Edits to a nanobody against a Braconidae MD-2-related lipid-recognition domain-containing protein

Target sequence, possibly a single domain of the protein: MYRITLGLVLYLAVSANAAFQDCGSKVGSYNNVTVTNCDPDASICTLTRGKDVSININFELDKDIKKVNSVVHGIILGIPLSFPIAHPNACEASGLKCPMTKDGGPYEYKASLHVETFFPKLKVDVKWELKDENDSNIVCVLVPAELK

Starting nanobody, numbered sequentially along the chain: QVQLVESGGGSVQAGGSLRLSCAASGKTFSDYAFGWFRQAPGKEREGVAALFPVIGLTYYADSVKGRFTVSLDNAKNTVYLQMNSLKPEDTALYYCAAATRRSIFFLSRDYYDYWGQGTQVTVSA

Modelled complex:
């Protein structure tokens, strides 16, 4: 049983050095996440404007899934800002062959995005969600980042 | 549907100041993200500042940071751009823009759905 209070979570988060956090995975779970030029033990990833960044997510399913869509937000000051991506249909663009079965894993999701030169230079928590056909989270990964 | 009207443009010598106004009509002011853009002759339109009233976020392009300040007056539904220490390269047609979406693309002109007609700022050497 994992209990989180606001004060305790803040205290533990300050003392922990894990970069990537689960933000609401429901009908699946991720085993591994890699981000271009980002040490998974770093407290923050650097996203360089004008360059591409890739994310790989290895994951398992708790049920059969017909479709997978990627939804990305940049969280600034606790407020989610949409981060539109060019190819959100992961069945077409991200290396997933849909439909997928509960026991057919492990699965590997791959995506790249261009960090636009007009993006703001600030700290952002990147929330990366893979959603099923019912708009439920398969996995949710939170990546603390700084746009430079 | 929102209508935006800029005012306050004009001519000034380098080192001077101007304050642009963007009067917004329509829906609740706090529901919008606002951006200031400028376009010099022969150049692409570029974002210079943004304001998200609901979250209190302001952002400035590097070329204007420290010289320009964006602010709002909720009672008047008006966004301001205070421009200090103006340089000849600040000469441009300045636009106010608004969007109902909240996106990381807020310095891209393609993100904004509503635009004013623009107000000219001319800075002489």
């Amino acid at each position: 049983m994992y209990r989180i209070t606001l004060g305790l979570v803040l205290y533990l988060a300050v003392s922990a050095n894990a970069a990537f956090q689960d933000c609401g995975s429901k009908v699946g779970s991720y085993n591994n996440v890699t981000v271009t030029n980002c040490d998974p033990d770093a407290s923050i990833c650097t996203l360089t404007r004008g360059k591409d960044v890739s994310i790989n997510i290895n994951f398992e399913l708790d049920k059969d899934i017909k479709k997978v869509n990627s939804v990305v937000h940049g969280i600034i000051l606790g407020i989610p800002l949409s981060f539109p991506i060019a190819h959100p249909n992961a069945c077409e663009a991200s290396g997933l062959k849909c439909p997928m079965t509960k026991d057919g894993g492990p699965y590997e999701y791959k995506a790249s995005l261009h960090v636009e030169t007009f993006f703001p230079k600030l700290k952002v928590d990147v929330k990366w969600e893979l959603k099923d056909e019912n708009d439920s989270n398969i996995v949710c990964v939170l990546v603390p980042a700084e746009l430079k | 549907q929102v209508q935006l009207v800029e005012s306050g443009g004009g001519s000034v010598q380098a080192g001077g100041s101007l304050r642009l106004s963007c009067a917004a009509s329509g829906k609740t002011f706090s529901d919008y993200a606002f951006g200031w853009f400028r376009q010099a002759p022969g150049k692409e339109r570029e974002g210079v500042a943004a304001l998200f009233p609901v979250i209190g976020l302001t952002y400035y392009a590097d070329s204007v940071k420290g010289r320009f300040t964006v602010s709002l007056d909720n009672a008047k539904n008006t966004v301001y751009l205070q421009m200090n220490s103006l340089k000849p390269e600040d000469t441009a047609l300045y636009y106010c823009a608004a969007a109902t979406r909240r996106s990381i693309f807020f310095l891209s002109r393609d993100y904004y759905d509503y635009w004013g007609q623009g107000t000219q700022v001319t800075v002489s050497a």

All structures and changes in binding reported here were computed, not measured.

Mutant 1. When Phe105→Asp was introduced into the binder's CDR3, binding was predicted to weaken. Phe105 had packed against the target's Phe83, Pro84, Phe118 and Phe119, whereas Asp reached only Phe118 and Phe119. Binder Ser103 gained contact with target Ser82, but Arg102 lost a hydrogen bond to it. Placing a carboxylate among nonpolar rings probably carried a cost. The starting design remained the running best.

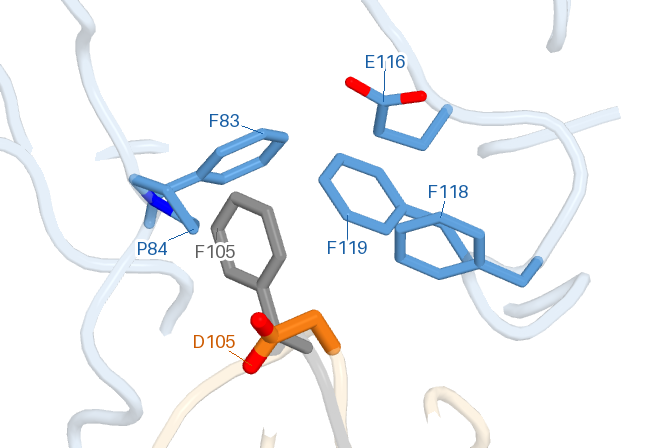
Phe105→Asp near target Phe83, Pro84, Phe118 and Phe119, with the old side chain gray, the new one orange and the target's residues blue. The close-ups each come from a single predicted structure, whose polar contacts are dashed; the discussion ignores those that don't recur across predictions.

Mutant 2. The predicted effect of Arg102→Ser, in CDR3, was unfavorable for binding. Like Arg, Ser touched the target's Leu81 and paired backbone to backbone with the strand residue Ser82, but a further hydrogen bond from the binder's backbone to Ser82 disappeared. A short side chain may have steadied this pairing less well. The edit was dropped.

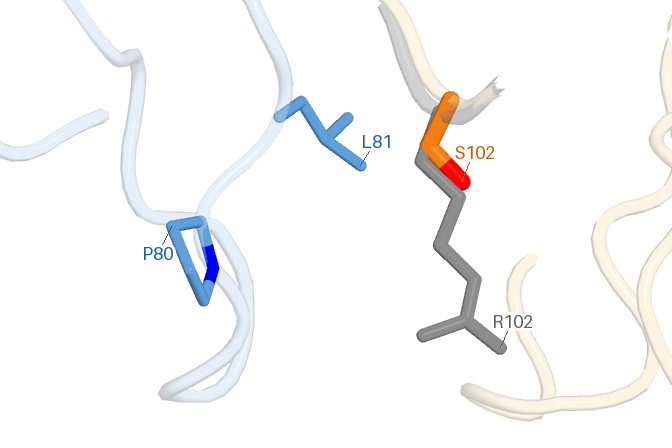
Arg102→Ser beside target Pro80 and Leu81.

Mutant 3. With Arg101→Glu and Arg102→Tyr in place in CDR3, predicted binding was stronger than for the running best. Tyr102 preserved the hydrogen bonds to target Ser82 and extended its packing from Leu81 to Ile79, while binder Leu57 picked up target Leu77. An aromatic ring plausibly suited these aliphatic side chains. Neither Arg nor Glu at 101 touched the target consistently, but the two edits were not tested apart. Both were carried into the new running best.

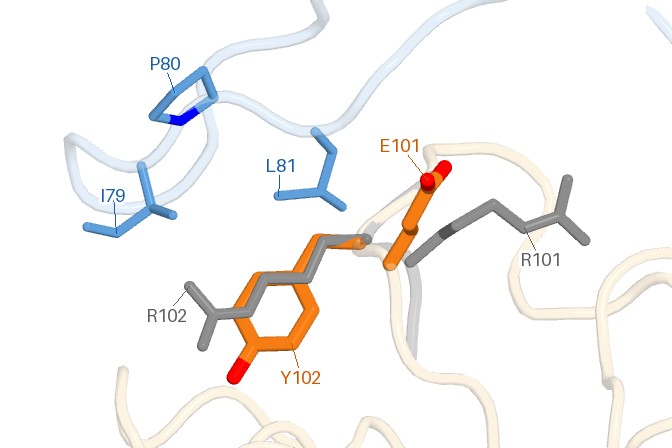
Arg101→Glu and Arg102→Tyr, with target Ile79, Pro80 and Leu81.

Mutant 4. Carrying Phe105→Arg and Phe106→Arg in CDR3, the binder was expected to attach far less firmly, and it could not be placed reliably on the target. Phe105 had covered the target's Phe83, Pro84, Phe118 and Phe119, and Phe106 had rested on Leu81 and Pro120. Two positive charges probably fitted this hydrophobic surface poorly, though the share of each was unknown. Neither edit was kept.

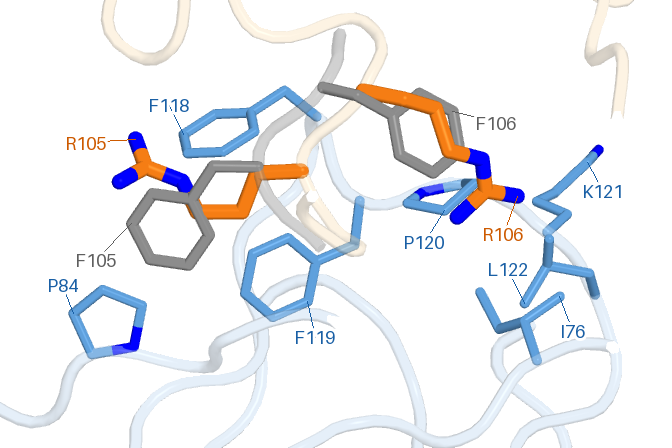
Phe105→Arg and Phe106→Arg laid onto the earlier design's pose, near target Pro84, Phe118, Phe119 and Pro120.

Mutant 5. Introduced into CDR3, Ser103→Gln gave a predicted affinity that was severely compromised. Ser103 had hydrogen-bonded to the backbone of target Ser82, and with Gln the modelled complex became uncertain. A longer, more flexible side chain might have missed that bond, but there were no dependable new contacts to show the cause. Ser103 was retained.

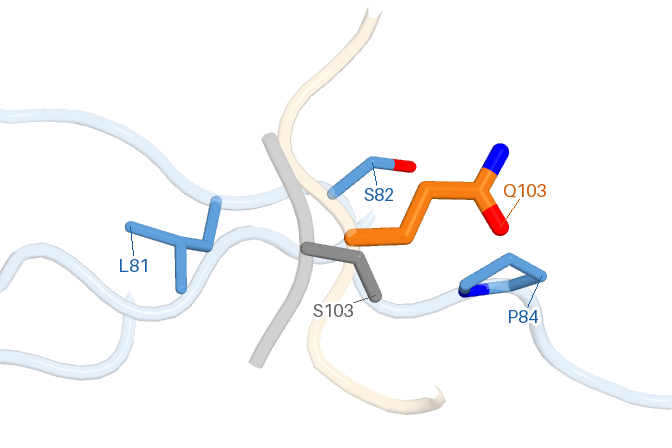
Ser103→Gln beside target Leu81, Ser82 and Pro84.

Mutant 6. When Ile55→Val and Tyr59→Arg were introduced into CDR2, binding was predicted to weaken greatly, and no trustworthy binding arrangement emerged. Ile55 had touched target Ile79. Tyr59 had lain against Pro120 and Leu122 and hydrogen-bonded to the backbone of Lys121. Val shortened one nonpolar side chain and Arg brought positive charge near a target lysine, so either could have contributed. The pair was discarded.

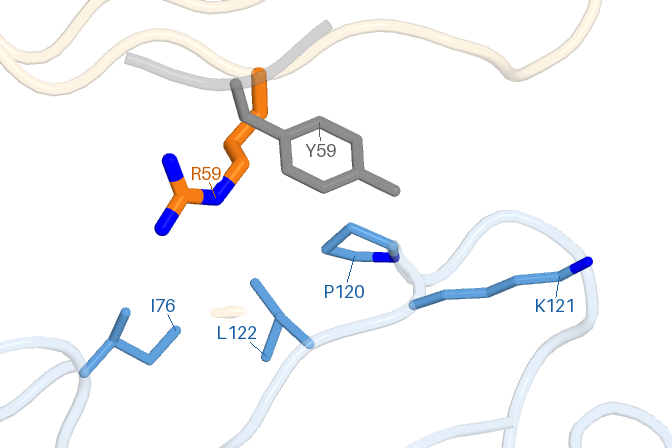
Tyr59→Arg near target Ile76, Pro120, Lys121 and Leu122.

Mutant 7. The computed effect of Leu57→Phe with Tyr59→Leu, both in CDR2, was strongly unfavorable, with the binder's position left unresolved. Leu57 had packed on the target's Ile76 and Leu77, where a rigid ring may have fitted less well. Leu59 remained hydrophobic but lacked the ring and hydroxyl that Tyr had presented to target Pro120, Lys121 and Leu122. The effects could not be separated, and the running best stood.

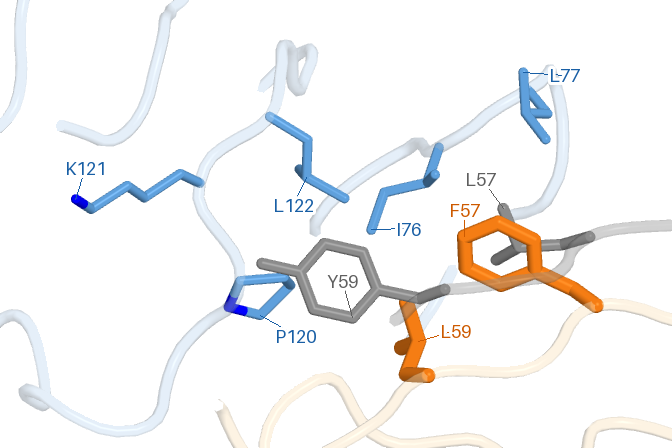
Leu57→Phe and Tyr59→Leu, with target Ile76, Leu77, Pro120, Lys121 and Leu122.

Mutant 8. With Ser103→Tyr in place in CDR3, predicted binding was about the same as for the running best. Tyr traded the hydrogen bond to target Ser82 for packing on Ser82 and Pro84. Binder Phe106 gained target Leu122 and Tyr111 gained Pro84, while binder Leu57, Tyr59 and Tyr102 lost Leu77, Leu122 and Leu81, respectively. Gains and losses apparently balanced, so bulk alone was unlikely to explain the earlier Gln result. The edit was not adopted.

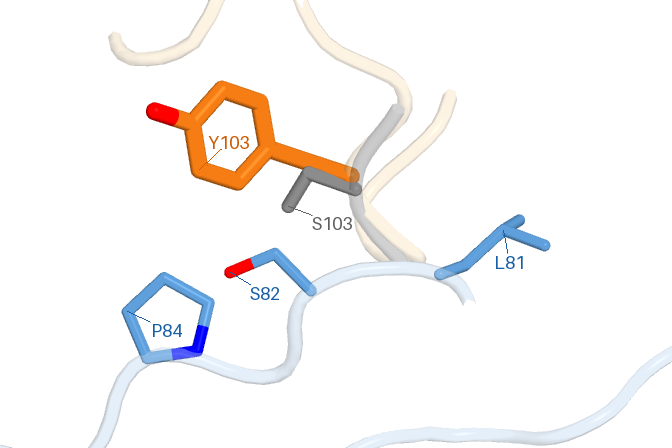
Ser103→Tyr beside target Leu81, Ser82 and Pro84.

Mutant 9. Carrying Leu107→Gly in CDR3, the binder was expected to hold the target much less firmly, and its placement became doubtful. In the running best, Leu107 had packed against Pro120 in a target loop. Gly removed that side chain and allowed more backbone freedom, which may have loosened CDR3 as well. Leu107 stayed.

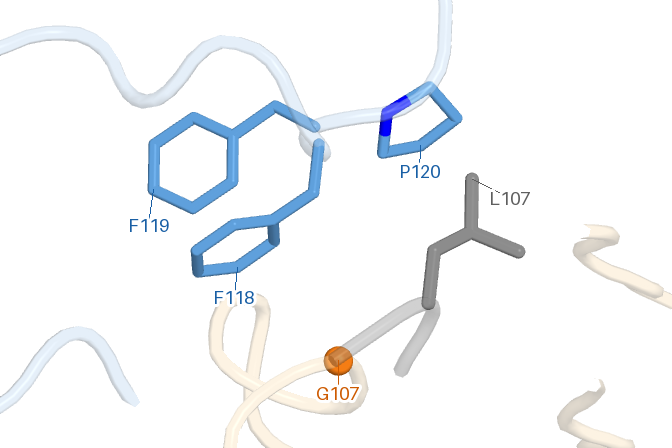
Leu107→Gly near target Phe118, Phe119 and Pro120.

Mutant 10. Introduced together into CDR3, Phe106→Met and Leu107→Val left the predicted affinity heavily compromised. Met106 kept target Pro120 but lost Leu81, and Val107 no longer reached Pro120. In CDR2, Val54 gained target Ile79 and Ile55 took over Ile76 and Leu77 from Leu57, while Tyr59 left Pro120. Both replacements were nonpolar, suggesting that shape and reach mattered in addition to hydrophobicity. Neither was carried forward.

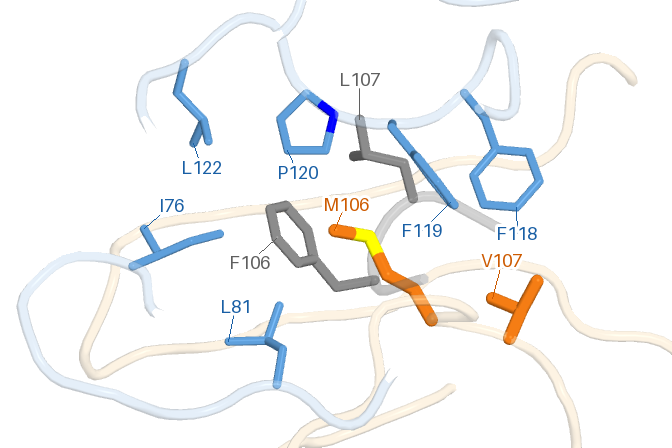
Phe106→Met and Leu107→Val among target Leu81, Phe118, Pro120 and Leu122.

Mutant 11. When Tyr59→Lys was introduced into CDR2, binding was predicted to weaken sharply, and the model gave no dependable complex. This single edit removed the ring that had packed on target Pro120 and Leu122 and the side chain that had bonded to the backbone of Lys121. Repulsion from Lys121 was possible, but the mutant with neutral Leu59 had also fared badly, making loss of Tyr the simpler inference. Tyr59 was kept.

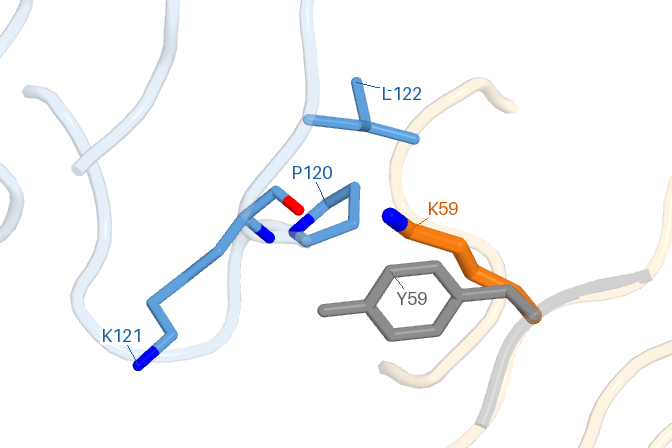
Tyr59→Lys laid onto the earlier design's pose, near target Pro120, Lys121 and Leu122.

Mutant 12. The predicted effect of Leu57→Asp, in CDR2, was unfavorable. Leu had packed against target Ile76 and Leu77, but Asp only grazed Leu77. Binder Tyr59 moved from Pro120 and the Lys121 backbone to Ile76, framework Asp62 switched its salt bridge from target Lys121 to Arg49, and Phe105 gained target Glu116. These new contacts apparently did not make up for putting a short, charged residue on a nonpolar patch. The edit was set aside.

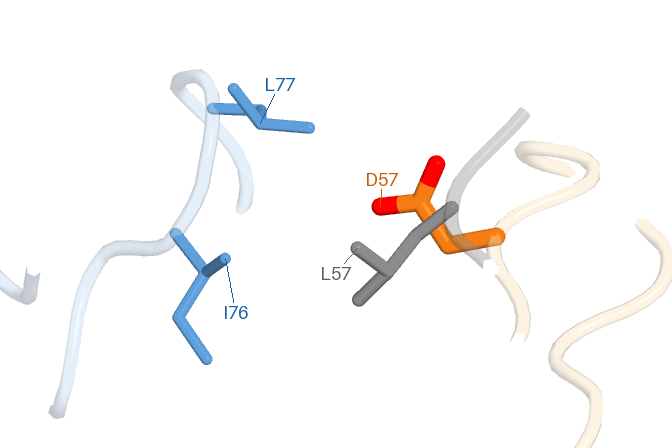
Leu57→Asp beside target Ile76 and Leu77.

Mutant 13. With Ile104→Phe in place in CDR3, modelled binding was stronger than for the running best. Phe kept the backbone pairing with target Ser82 and the packing on Phe83, Phe119 and Pro120, and added Gly74, Ile76 and Leu81. The larger ring probably filled this hydrophobic site more completely, helped by Gly74 having no side chain. The binder shifted: Val54 gained target Ile79, Ile55 gained Leu77 and Phe106 gained Phe118, while Leu57 left Ile76 and Leu77 and Tyr59 lost its bond to Lys121. This mutant became the running best.

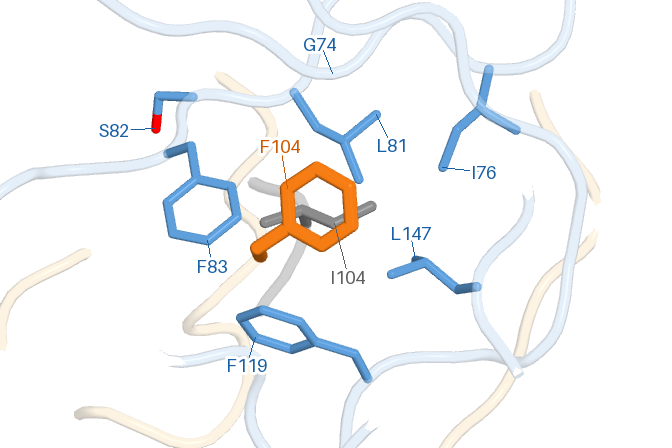
Ile104→Phe among target Gly74, Ile76, Leu81, Ser82, Phe83, Phe119 and Leu147.

Mutant 14. Carrying Ser103→Gly and Phe104→Thr in CDR3, the binder was expected to attach far less firmly, and where it would sit was unclear. Gly removed the hydroxyl that had bonded to target Ser82. Thr was small and polar where Phe had spanned the site around Gly74, Leu81, Phe83 and Phe119. Lost packing and a more flexible backbone were both plausible causes. Both edits were dropped.

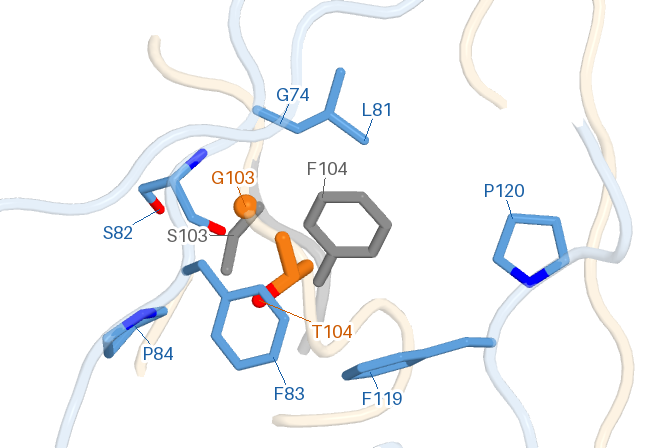
Ser103→Gly and Phe104→Thr laid onto the earlier design's pose, near target Gly74, Leu81, Ser82, Phe83 and Phe119.

Mutant 15. Introduced into CDR3, Ser103→Ile and Phe106→Trp gave a much lower predicted affinity. Ile103 exchanged the hydrogen bond to target Ser82 for contact with Pro84, and Trp106 lay on Ile76, Leu81, Pro120 and Leu122 rather than Phe118. As the binder moved, Tyr59 and Asp62 regained their polar links to target Lys121 and Phe104 reached Val124, but Val54, Ile55 and Tyr111 lost Ile79, Leu77 and Pro84, respectively. The contacts did not explain so large a decline. The running best was unchanged.

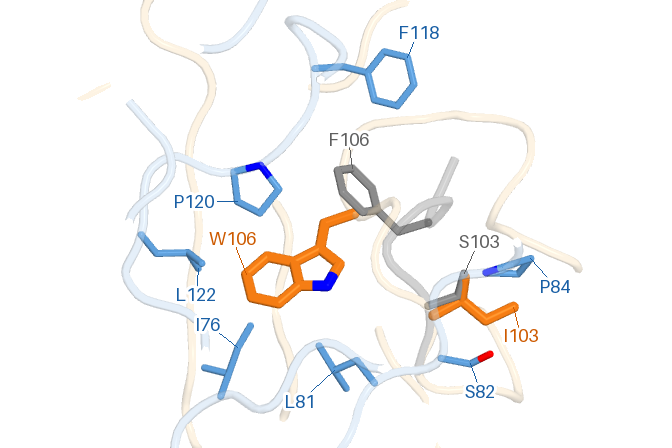
Ser103→Ile and Phe106→Trp, with target Ile76, Leu81, Ser82, Pro84, Phe118, Pro120 and Leu122.

Mutant 16. When Phe105→Ser was introduced into CDR3, binding was predicted to improve. Phe105 had touched target Phe83, Pro84, Glu116, Phe118 and Phe119, while Ser touched only Pro84. Binder Tyr59 and Leu107 gained Phe118, as Tyr59 left Pro120 and Tyr111 left Pro84. A small, neutral residue may have let its neighbors settle around Phe118 without the charge of the earlier Asp, although Asp had been tried before the edits at 101, 102 and 104. Ser105 entered the running best.

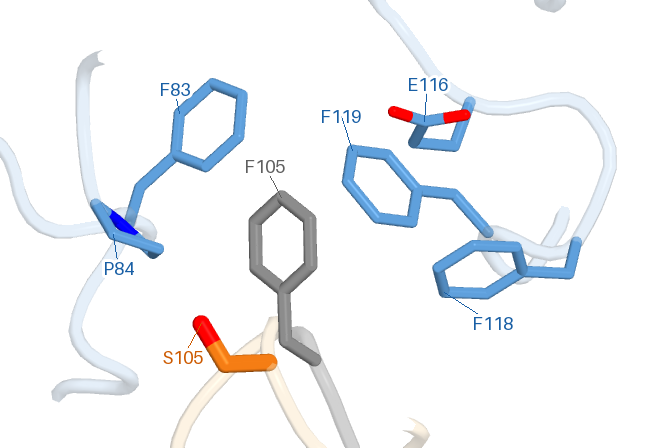
Phe105→Ser near target Phe83, Pro84, Glu116, Phe118 and Phe119.

Mutant 17. The computed effect of Tyr59→Ile in CDR2 with Phe104→Tyr in CDR3 was unfavorable. Ile59 still touched target Phe118. Tyr104 kept Gly74, Leu81, Phe83, Phe119 and the Ser82 backbone pairing, but lost Leu147. Binder Phe52, Leu57 and Asp62 gained target Leu81, Leu122 and Thr117, respectively, while Ile55 lost Leu81 and Ser105 lost Pro84. A hydroxyl in the nonpolar site at 104, or the missing ring at 59, could have been responsible. Neither edit was kept.

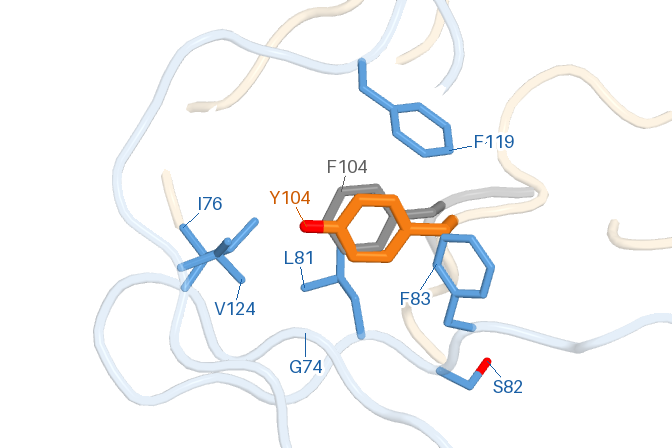
Phe104→Tyr among target Gly74, Ile76, Leu81, Ser82, Phe83, Phe119 and Val124.

The overall best was mutant 16, carrying Arg101→Glu, Arg102→Tyr, Ile104→Phe and Phe105→Ser. It was predicted to bind far better than the starting design, with a confidently modelled interface.

Final sequence: QVQLVESGGGSVQAGGSLRLSCAASGKTFSDYAFGWFRQAPGKEREGVAALFPVIGLTYYADSVKGRFTVSLDNAKNTVYLQMNSLKPEDTALYYCAAATEYSFSFLSRDYYDYWGQGTQVTVSA

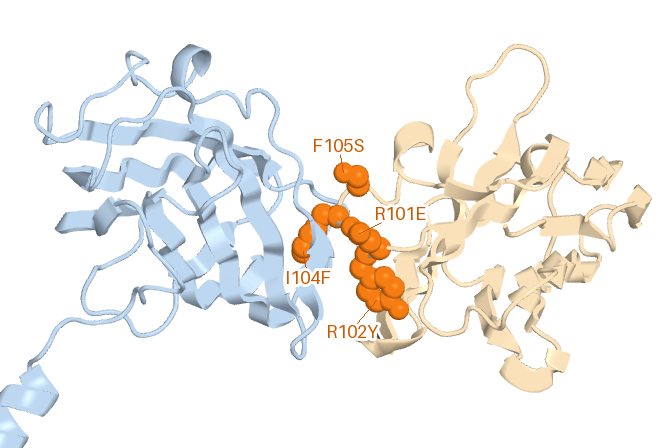
The whole final complex, with the target pale blue, the binder pale orange and the side chains that differ from the start as orange spheres.

For this target, the predictions favored a CDR3 that paired its backbone with target Ser82 through positions 102 and 104 and covered the surrounding hydrophobic surface. They favored Phe at 104, against target Gly74, Leu81, Phe83, Phe119 and Leu147, and Tyr at 102, over Ile79 and Leu81, though the latter was tested only with Glu101. Ser103 supplied hydrogen bonds to Ser82, and Tyr was the only replacement tolerated there. With Phe104 present, small, neutral Ser was preferred to Phe at 105 despite touching less of the target.

The predictions also favored keeping Phe106, Leu107 and Tyr59, which ended up around target Phe118; every mutant that altered one of them fared worse, though often alongside another edit. Nonpolar Val54, Ile55 and Leu57 completed the interface, the first two on the target's Ile76 to Leu81 stretch and the last on Pro120. The changes to avoid, by these predictions, were charges on the hydrophobic face, as at 57, 59 and 105, Gln at 103, and cutting back the side chain at 102 or 107.